# Changing a minibinder against a DUF7253 protein

The target is a DUF7253 domain-containing protein from unclassified Caudoviricetes.

Target sequence, possibly one domain of the protein: MGRFSGNIGFVETVEMSPGVFIPKVTERRCHGDIIARKVRLDSNGDSTNKDLTLSNDISIVADKFSKEHLGYMRYVVLHGLKWEIVSAVVEYPRIRLTLGGLYNG

Starting binder: SERLVKAHQEKFKEVKDKDDDELSFFLQRVIDAIAKMVKDGKLTSKVMKKYFNLLSKLHKKAMESDDKEVRENFADTIGDFFEHQNLYEYLNQ

Folding the sequences together gives this model.
């Protein structure tokens, strides 16, 4: 239930030369609200392979760039870490982002 | 409602002297309020004209920022909002 101000990473795969594909990252500062915060640990009981999943929603303004690049939204920088965006849904005038585990791209 | 737009007008007097982040958060609150009024069928031409004046002042203040991203984002966000919500029709009454 707090205000969010941070960078969102848009990652597009581009062809640098024939058959060579590289990521193109665009980071944009966005503003919004942190709606729900859930922390989920691996419930399988494997203590040697713990994955932290941050299941938060962030509601940002549905601006033109974000709407046009909805499919390229890949991570949110929160608490100094890159968190993967697992879904992005337009709920005008906002975009609701659901966060998951750490982004490894 | 007319009370809400008056509250936002008063809040802007405070916000206009704050940093770019506070201007951005304020824009979000104003956009949310207008969008809700449209969804609920409660936005009147009188209220929209007051919000147009407020958004114009907010935009002018944001254009004073030395941060190009702030200037561009404010302009794009406000313009897109007016087009998406068809807000110009409220101003033509």
């Amino acid at each position: 239930m707090g205000r969010f101000s941070g960078n969102i990473g848009f990652v597009e795969t581009v062809e640098m030369s024939p058959g060579v594909f590289i990521p193109k990252v665009t980071e944009r500062r966005c503003h919004g609200d942190i709606i729900a915060r859930k922390v989920r640990l691996d419930s399988n009981g494997d203590s040697t392979n713990k994955d932290l999943t941050l299941s938060n929603d962030i509601s940002i303004v549905a601006d033109k760039f974000s709407k046009e690049h909805l499919g390229y939204m890949r991570y949110v920088v929160l608490h100094g870490l890159k968190w993967e965006i697992v879904s992005a849904v337009v709920e005008y005038p906002r975009i609701r982002l659901t966060l998951g585990g750490l982004y490894n791209g | 409602s007319e009370r809400l737009v008056k509250a936002h007008q008063e809040k802007f007097k405070e916000v206009k002297d704050k940093d770019d982040d506070e201007l951005s958060f304020f824009l979000q609150r104003v956009i949310d309020a207008i969008a809700k009024m449209v969804k609920d069928g409660k936005l009147t031409s009188k209220v929209m004209k007051k919000y147009f004046n407020l958004l114009s002042k907010l935009h002018k203040k944001a254009m004073e920022s030395d941060d190009k991203e702030v200037r561009e984002n404010f302009a794009d966000t406000i313009g897109d909002f007016f087009e998406h919500q068809n807000l110009y029709e409220y101003l033509n009454q």

All structures and binding effects described here are computed predictions, not measurements.

## Helix 2 beside the target's Arg3

Round 1 makes the change E22Y, and the modelled interaction gets weaker. In the starting design, the binder's Glu22 on helix 2 forms a salt bridge with the target's Arg3. Tyrosine has no negative charge to offer the arginine, which may explain the loss. The variant cannot be placed reliably on the target, so its contacts are unknown. The starting design remains the parent.

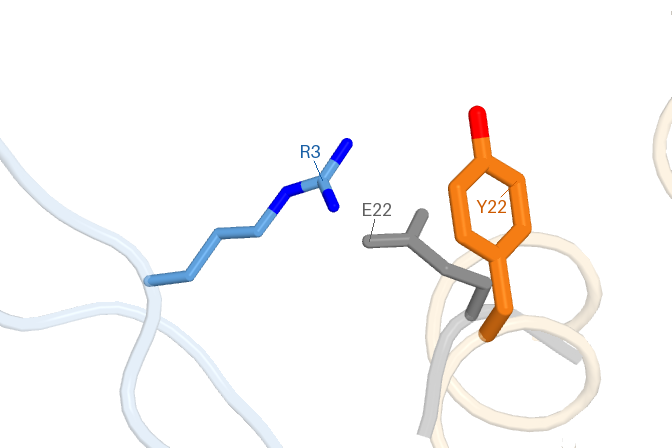
E22Y beside the target's Arg3, with the old side chain in gray, the new one in orange and target residues in blue. The close-ups each come from a single predicted structure, whose polar contacts are dashed; some don't hold up in repeat predictions, and the text doesn't count them.

Round 2 tries E22W, which is less likely to bind than the parent, by the model. Again the salt bridge partner for the target's Arg3 is gone, and the binding arrangement is uncertain. Aromatic rings can stack against arginine, but neither ring appears to make up for the carboxylate here. Glu22 stays.

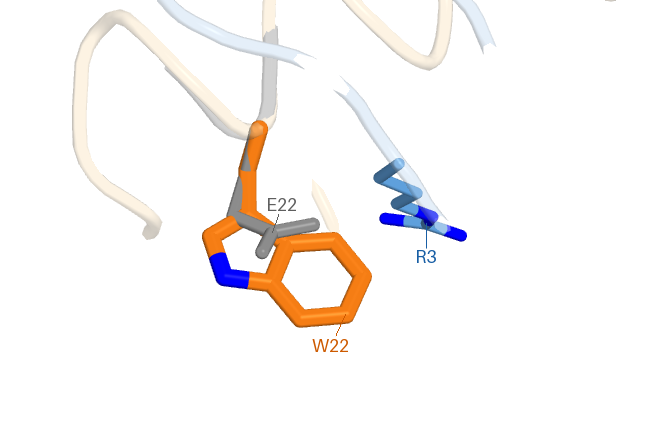
E22W with the target's Arg3.

## Around the target's Arg29 and Arg94

Round 3 combines D32E and E69Y, and the modelled interaction weakens. In the parent, Asp32 on helix 2 forms a salt bridge with the target's Arg94, while Glu69 on helix 4 hydrogen bonds to the backbone of the target's Arg29. One change lengthens an acid and the other swaps an acid for a bulky ring. With no dependable structure of the complex, and both changes made together, neither can be singled out. Both are dropped.

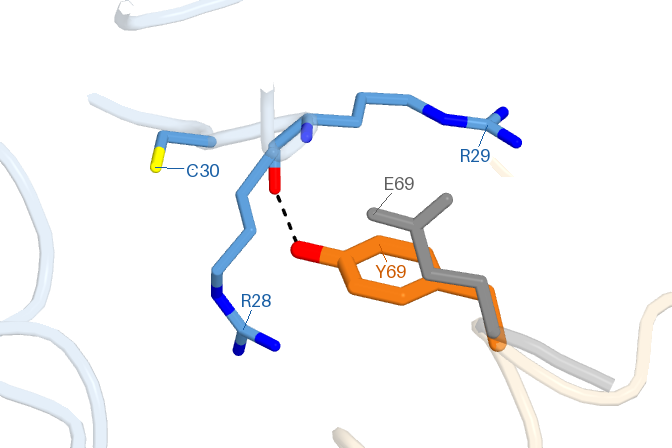
E69Y with the target's Arg28, Arg29 and Cys30.

With E69Q alone in round 4, the design is more likely to bind, by the model. Gln69 keeps the hydrogen bond that Glu69 makes to the backbone of the target's Arg29, so the contacts do not explain the gain. One possibility is that a neutral amide, which can both donate and accept hydrogen bonds, suits a backbone partner better than a carboxylate does. This variant becomes the parent.

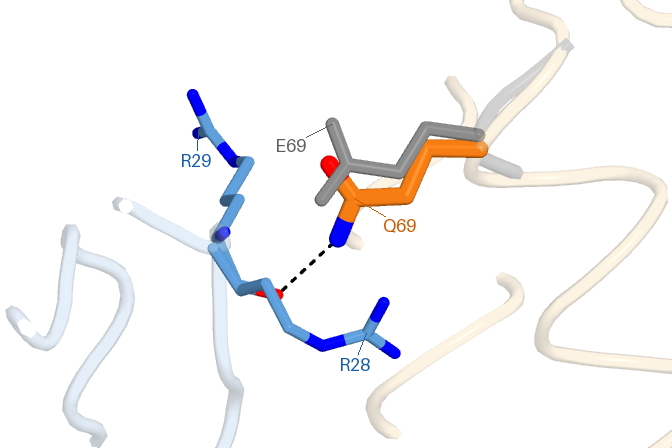
E69Q with the target's Arg28 and Arg29.

## Helix 4 against the target's Lys67 and Tyr92

Round 5 introduces D80E and gives a weaker modelled interaction. Like Asp80, the binder's Glu80 rests against the target's Lys64 and forms a salt bridge with Lys67, both in a target helix. The binder's Asp76 also comes to lie against Lys64. These contacts offer no clear reason for the decline, though a longer side chain may give up more freedom to make the same ion pair. Asp80 is kept.

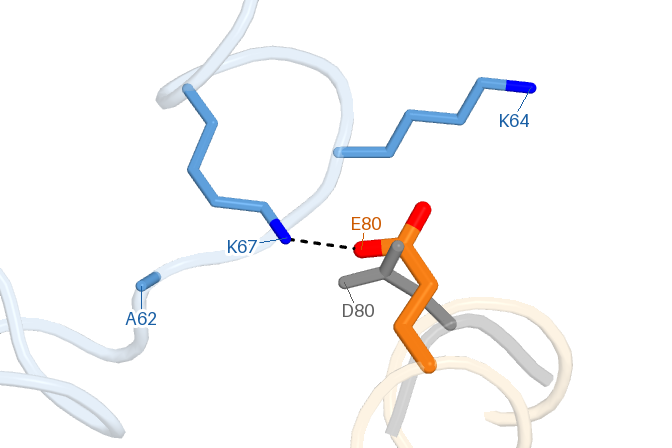
D80E with the target's Ala62, Lys64 and Lys67.

In round 6, F81L and H84M together make the modelled interaction much stronger. Both helix 4 positions lie against Tyr92, in a target loop, before and after the change. On helix 2, the binder's Gln28 shifts its packing from the target's His31 toward Gly32 and Arg94. Leucine and methionine are nonpolar and flexible, and may fit around the tyrosine ring better than the rigid rings they replace. The credit belongs to the pair, and both enter the parent.

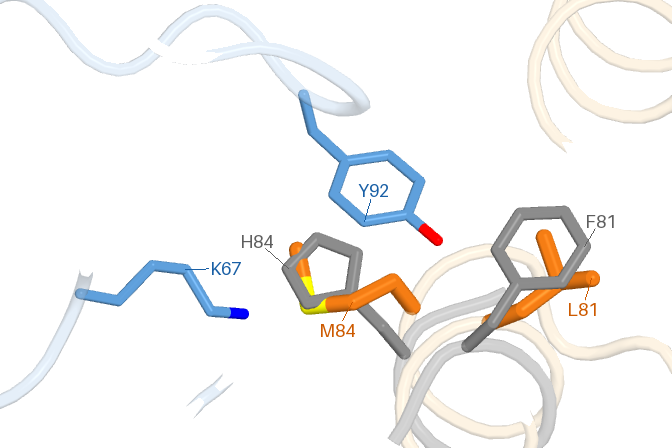
F81L and H84M with the target's Lys67 and Tyr92.

Round 7 tests M84S, leaving the design far less likely to bind, by the model. The binder's Ser84 still touches the target's Tyr92 and even adds a hydrogen bond to it. Serine is much smaller than methionine, so the likely cost is lost nonpolar coverage of the ring, which a hydrogen bond does not repay. Met84 stays.

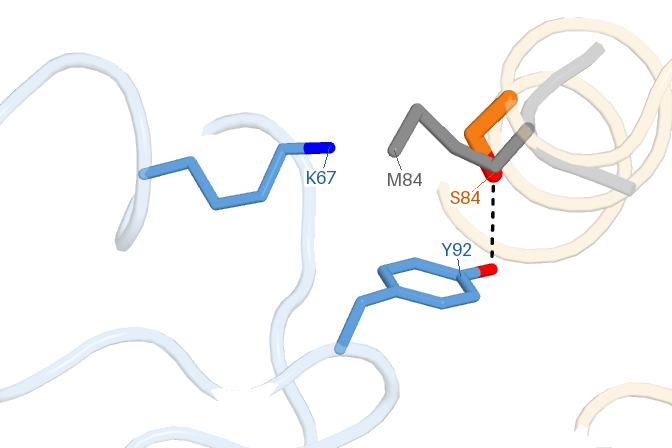
M84S with the target's Lys67 and Tyr92.

## Helix 2 along the target's His31 strand

Round 8 makes Q28A, and the modelled interaction becomes much stronger. The parent's Gln28 hydrogen bonds to the backbone of the target's His31 and presses against Gly32, Val61 and Arg94. Ala28 only grazes Val61 and Arg94, and the binder's Asp76 now lies near the like-charged Asp63 of the target. The contacts alone would not suggest a gain. Perhaps glutamine crowds this spot, while alanine, which also favors helices, lets the surfaces settle together. Q28A is carried forward.

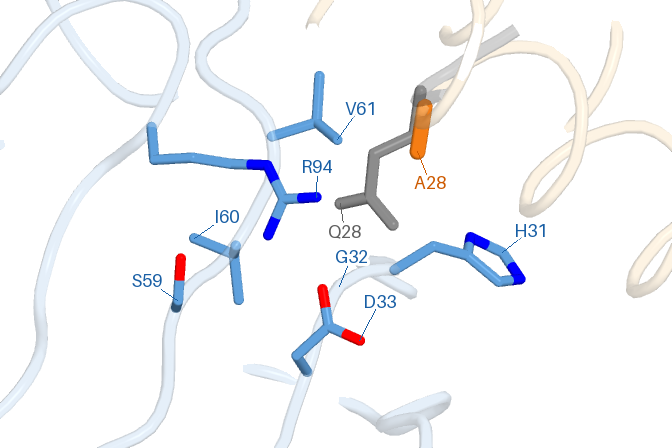
Q28A with the target's His31, Gly32, Val61, Arg94 and neighboring residues.

Round 9 pairs F25Y with T77S, and the result is much less likely to bind, by the model. The parent's Phe25 lies against the target's Arg3, Phe4, Ser5 and His31, and Tyr25 keeps these contacts except the one with Ser5. On helix 4, threonine and serine at position 77 both merely skim the target's Val61, Ala62 and Asp63. The binder's Glu72 gains a salt bridge with the target's Arg28. The tyrosine hydroxyl may be hard to accommodate, but T77S could also contribute. Neither change is kept.

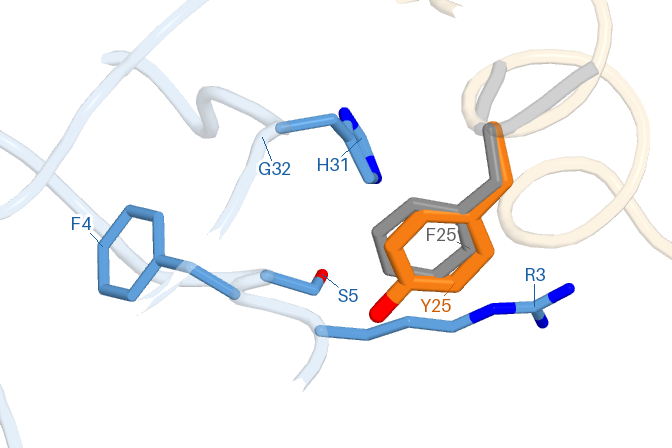
F25Y with the target's Arg3, Phe4, Ser5, His31 and Gly32.

After S24G in round 10, the modelled interaction is essentially unchanged. The binder's Ser24 rests on the target's His31, which Gly24 hardly reaches. Elsewhere, the binder's Asn73 loses its hydrogen bond to the target's Arg28, Glu72 forms a salt bridge with that arginine, and the backbone of Asp76 hydrogen bonds to that of the target's Lys64. Either the serine contributes little or these shifts offset its loss. The parent keeps Ser24.

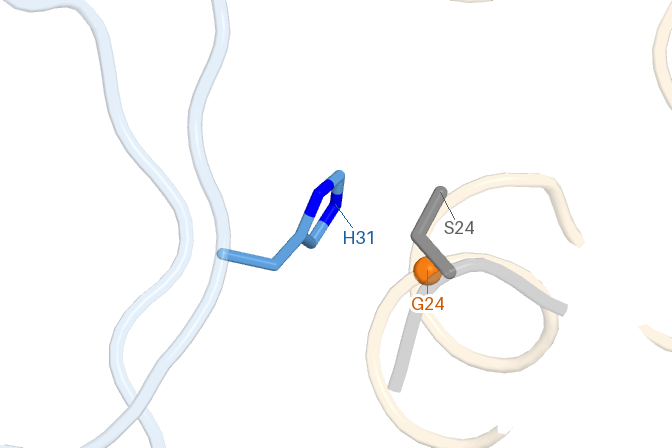
S24G with the target's His31.

Round 11 brings F25L and Q69L, and the modelled interaction weakens sharply. The binder's Leu25 reaches the target's Arg3 and His31 but no longer Phe4 or Ser5. In this parent, Gln69 hydrogen bonds to the backbone of the target's Glu27 and Arg29 and lies against Arg28. Leu69 cannot make those bonds and only brushes Arg28. The binder's Asp21 and Asn73 also lose hydrogen bonds, to the target's Ser5 and Arg29 backbone respectively. Either leucine could be responsible, and both are discarded.

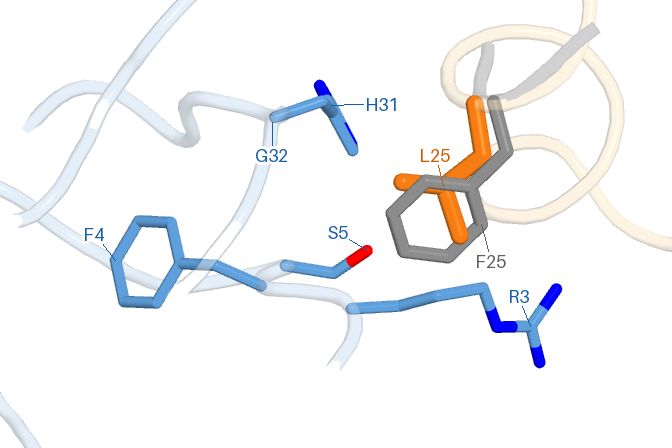
F25L with the target's Arg3, Phe4, Ser5, His31 and Gly32.

## Polar positions on helices 2 and 4

With Q69Y and D80H in round 12, the design is about as likely to bind as the parent, by the model. The binder's Tyr69 lies against the target's Arg28 and Arg29 and keeps the Arg29 backbone hydrogen bond, though not the one to Glu27. His80 gives up the salt bridge with the target's Lys67 but extends its packing from Asp63 and Lys64 to Ala62 and Tyr92. The binder's Glu83 loses a salt bridge with the target's Lys64, and Asn73 its bond to the Arg29 backbone. Added packing may balance the lost polar contacts. Tyr69 is tolerated in this setting, which casts some suspicion on D32E in round 3. The parent is unchanged.

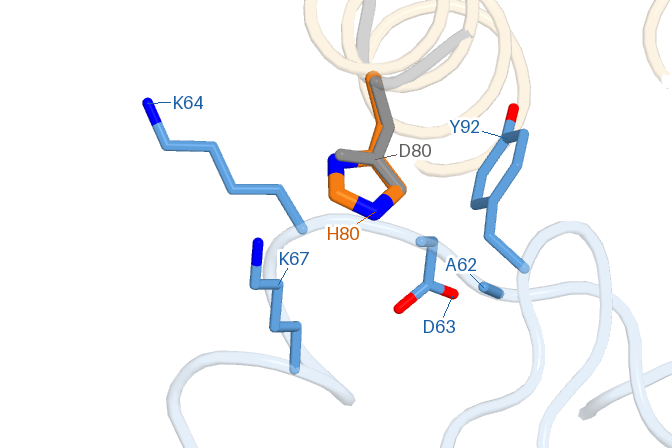
D80H with the target's Ala62, Asp63, Lys64, Lys67 and Tyr92.

Round 13 makes D21N, and the modelled interaction holds about level. On helix 2, Asn21 preserves the hydrogen bonds that Asp21 makes to the target's Ser5 and His31, but loses the salt bridge with the target's Arg29. That ion pair therefore seems dispensable, at least while the hydrogen bonds remain. The parent retains Asp21.

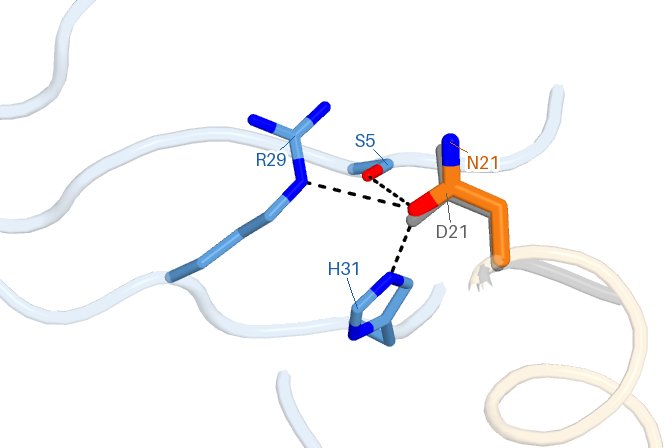
D21N with the target's Ser5, Arg29 and His31.

D32H, in round 14, makes the design far less likely to bind, by the model. The binder's His32 leans on the target's Pro93 in place of the salt bridge from Asp32 to Arg94. Hydrogen bonds also disappear from the binder's Asp21 to the target's Ser5, and from Asn73 to the target's Arg28 and Arg29 backbone, although Asn73 gains contact with Asp63. The spread of these losses suggests that the Arg94 salt bridge helps position the whole binder. Asp32 stays.

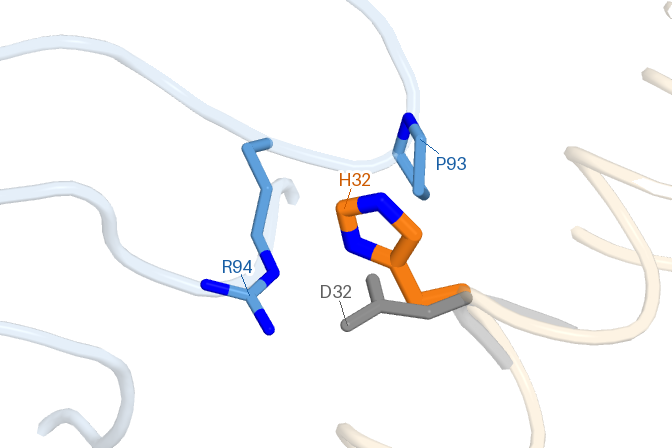
D32H with the target's Pro93 and Arg94.

## Packing near the target's Phe4 and Tyr92

Round 15 tries F25Q, and the modelled interaction gets weaker. The binder's Gln25 still lies against the target's Arg3, but trades the ring's packing with Phe4, Ser5 and His31 for hydrogen bonds to Ser5 and the backbone of Phe4 and Gly32. The binder's Asp21 now touches Ser5 without hydrogen bonding to it, and Asn73 loses its bonds to the target's Arg28 and Arg29. This isolated change suggests that a broad nonpolar ring suits the site better than new polar bonds, consistent with rounds 9 and 11. Phe25 is retained.

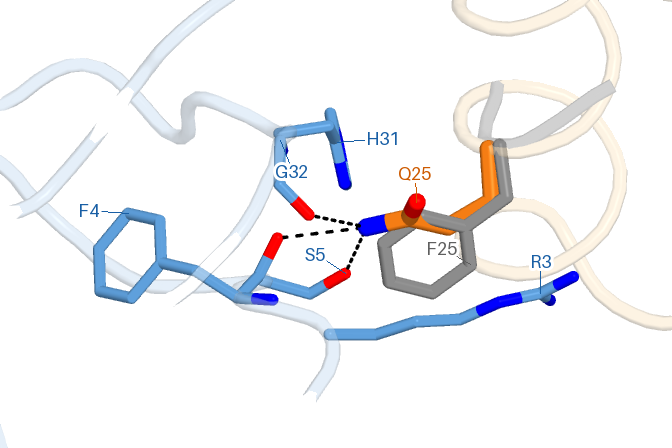
F25Q with the target's Arg3, Phe4, Ser5, His31 and Gly32.

Round 16 restores the starting residues with L81F and M84H, and the design is less likely to bind, by the model. Both still contact the target's Tyr92, which gains hydrogen bonds from the binder's Phe81, through backbone, and Asp80. However, Asp80 loses its packing against the target's Asp63 and Lys64, and Asn73 its bond to the target's Arg29 backbone. As in round 7, added hydrogen bonding to Tyr92 does not appear to replace a good nonpolar fit. Leu81 and Met84 stay.

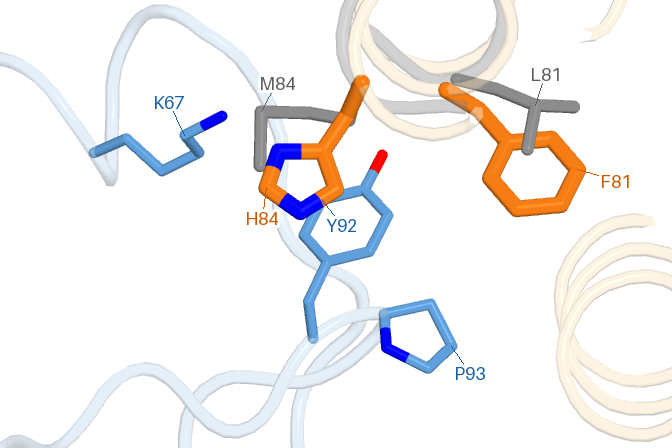
L81F and M84H with the target's Lys67, Tyr92 and Pro93.

## The whole interface

The best design is the parent from round 8, carrying Q28A, E69Q, F81L and H84M. It is far more likely to bind than the starting design, by the model, and its interface is predicted with confidence.

Final binder: SERLVKAHQEKFKEVKDKDDDELSFFLARVIDAIAKMVKDGKLTSKVMKKYFNLLSKLHKKAMESDDKQVRENFADTIGDLFEMQNLYEYLNQ

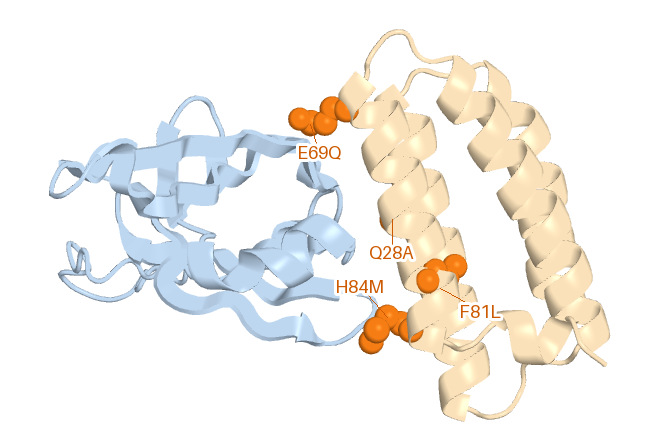
The final complex, with the target in pale blue, the binder in pale orange and side chains that differ from the start as orange spheres.

On binder helix 2, the predictions favor phenylalanine at 25 against the target's Arg3, Phe4, Ser5 and His31, and a small alanine at 28. They favor Glu22 paired with the target's Arg3 and Asp32 paired with Arg94. Position 21 accepts a neutral amide that keeps its hydrogen bonds, and position 24 tolerates glycine.

On helix 4, they favor glutamine over glutamate at 69, hydrogen bonding to the target's backbone, and the nonpolar pair Leu81 and Met84 against the target's Tyr92. At 80, aspartate is preferred to glutamate beside the target's Lys67, although histidine is tolerated together with Tyr69.

The predictions argue against tyrosine or tryptophan at 22, histidine at 32, and glutamine at 25 or 28. Above all, they discourage trading nonpolar packing at binder positions 25 and 84 for extra hydrogen bonds.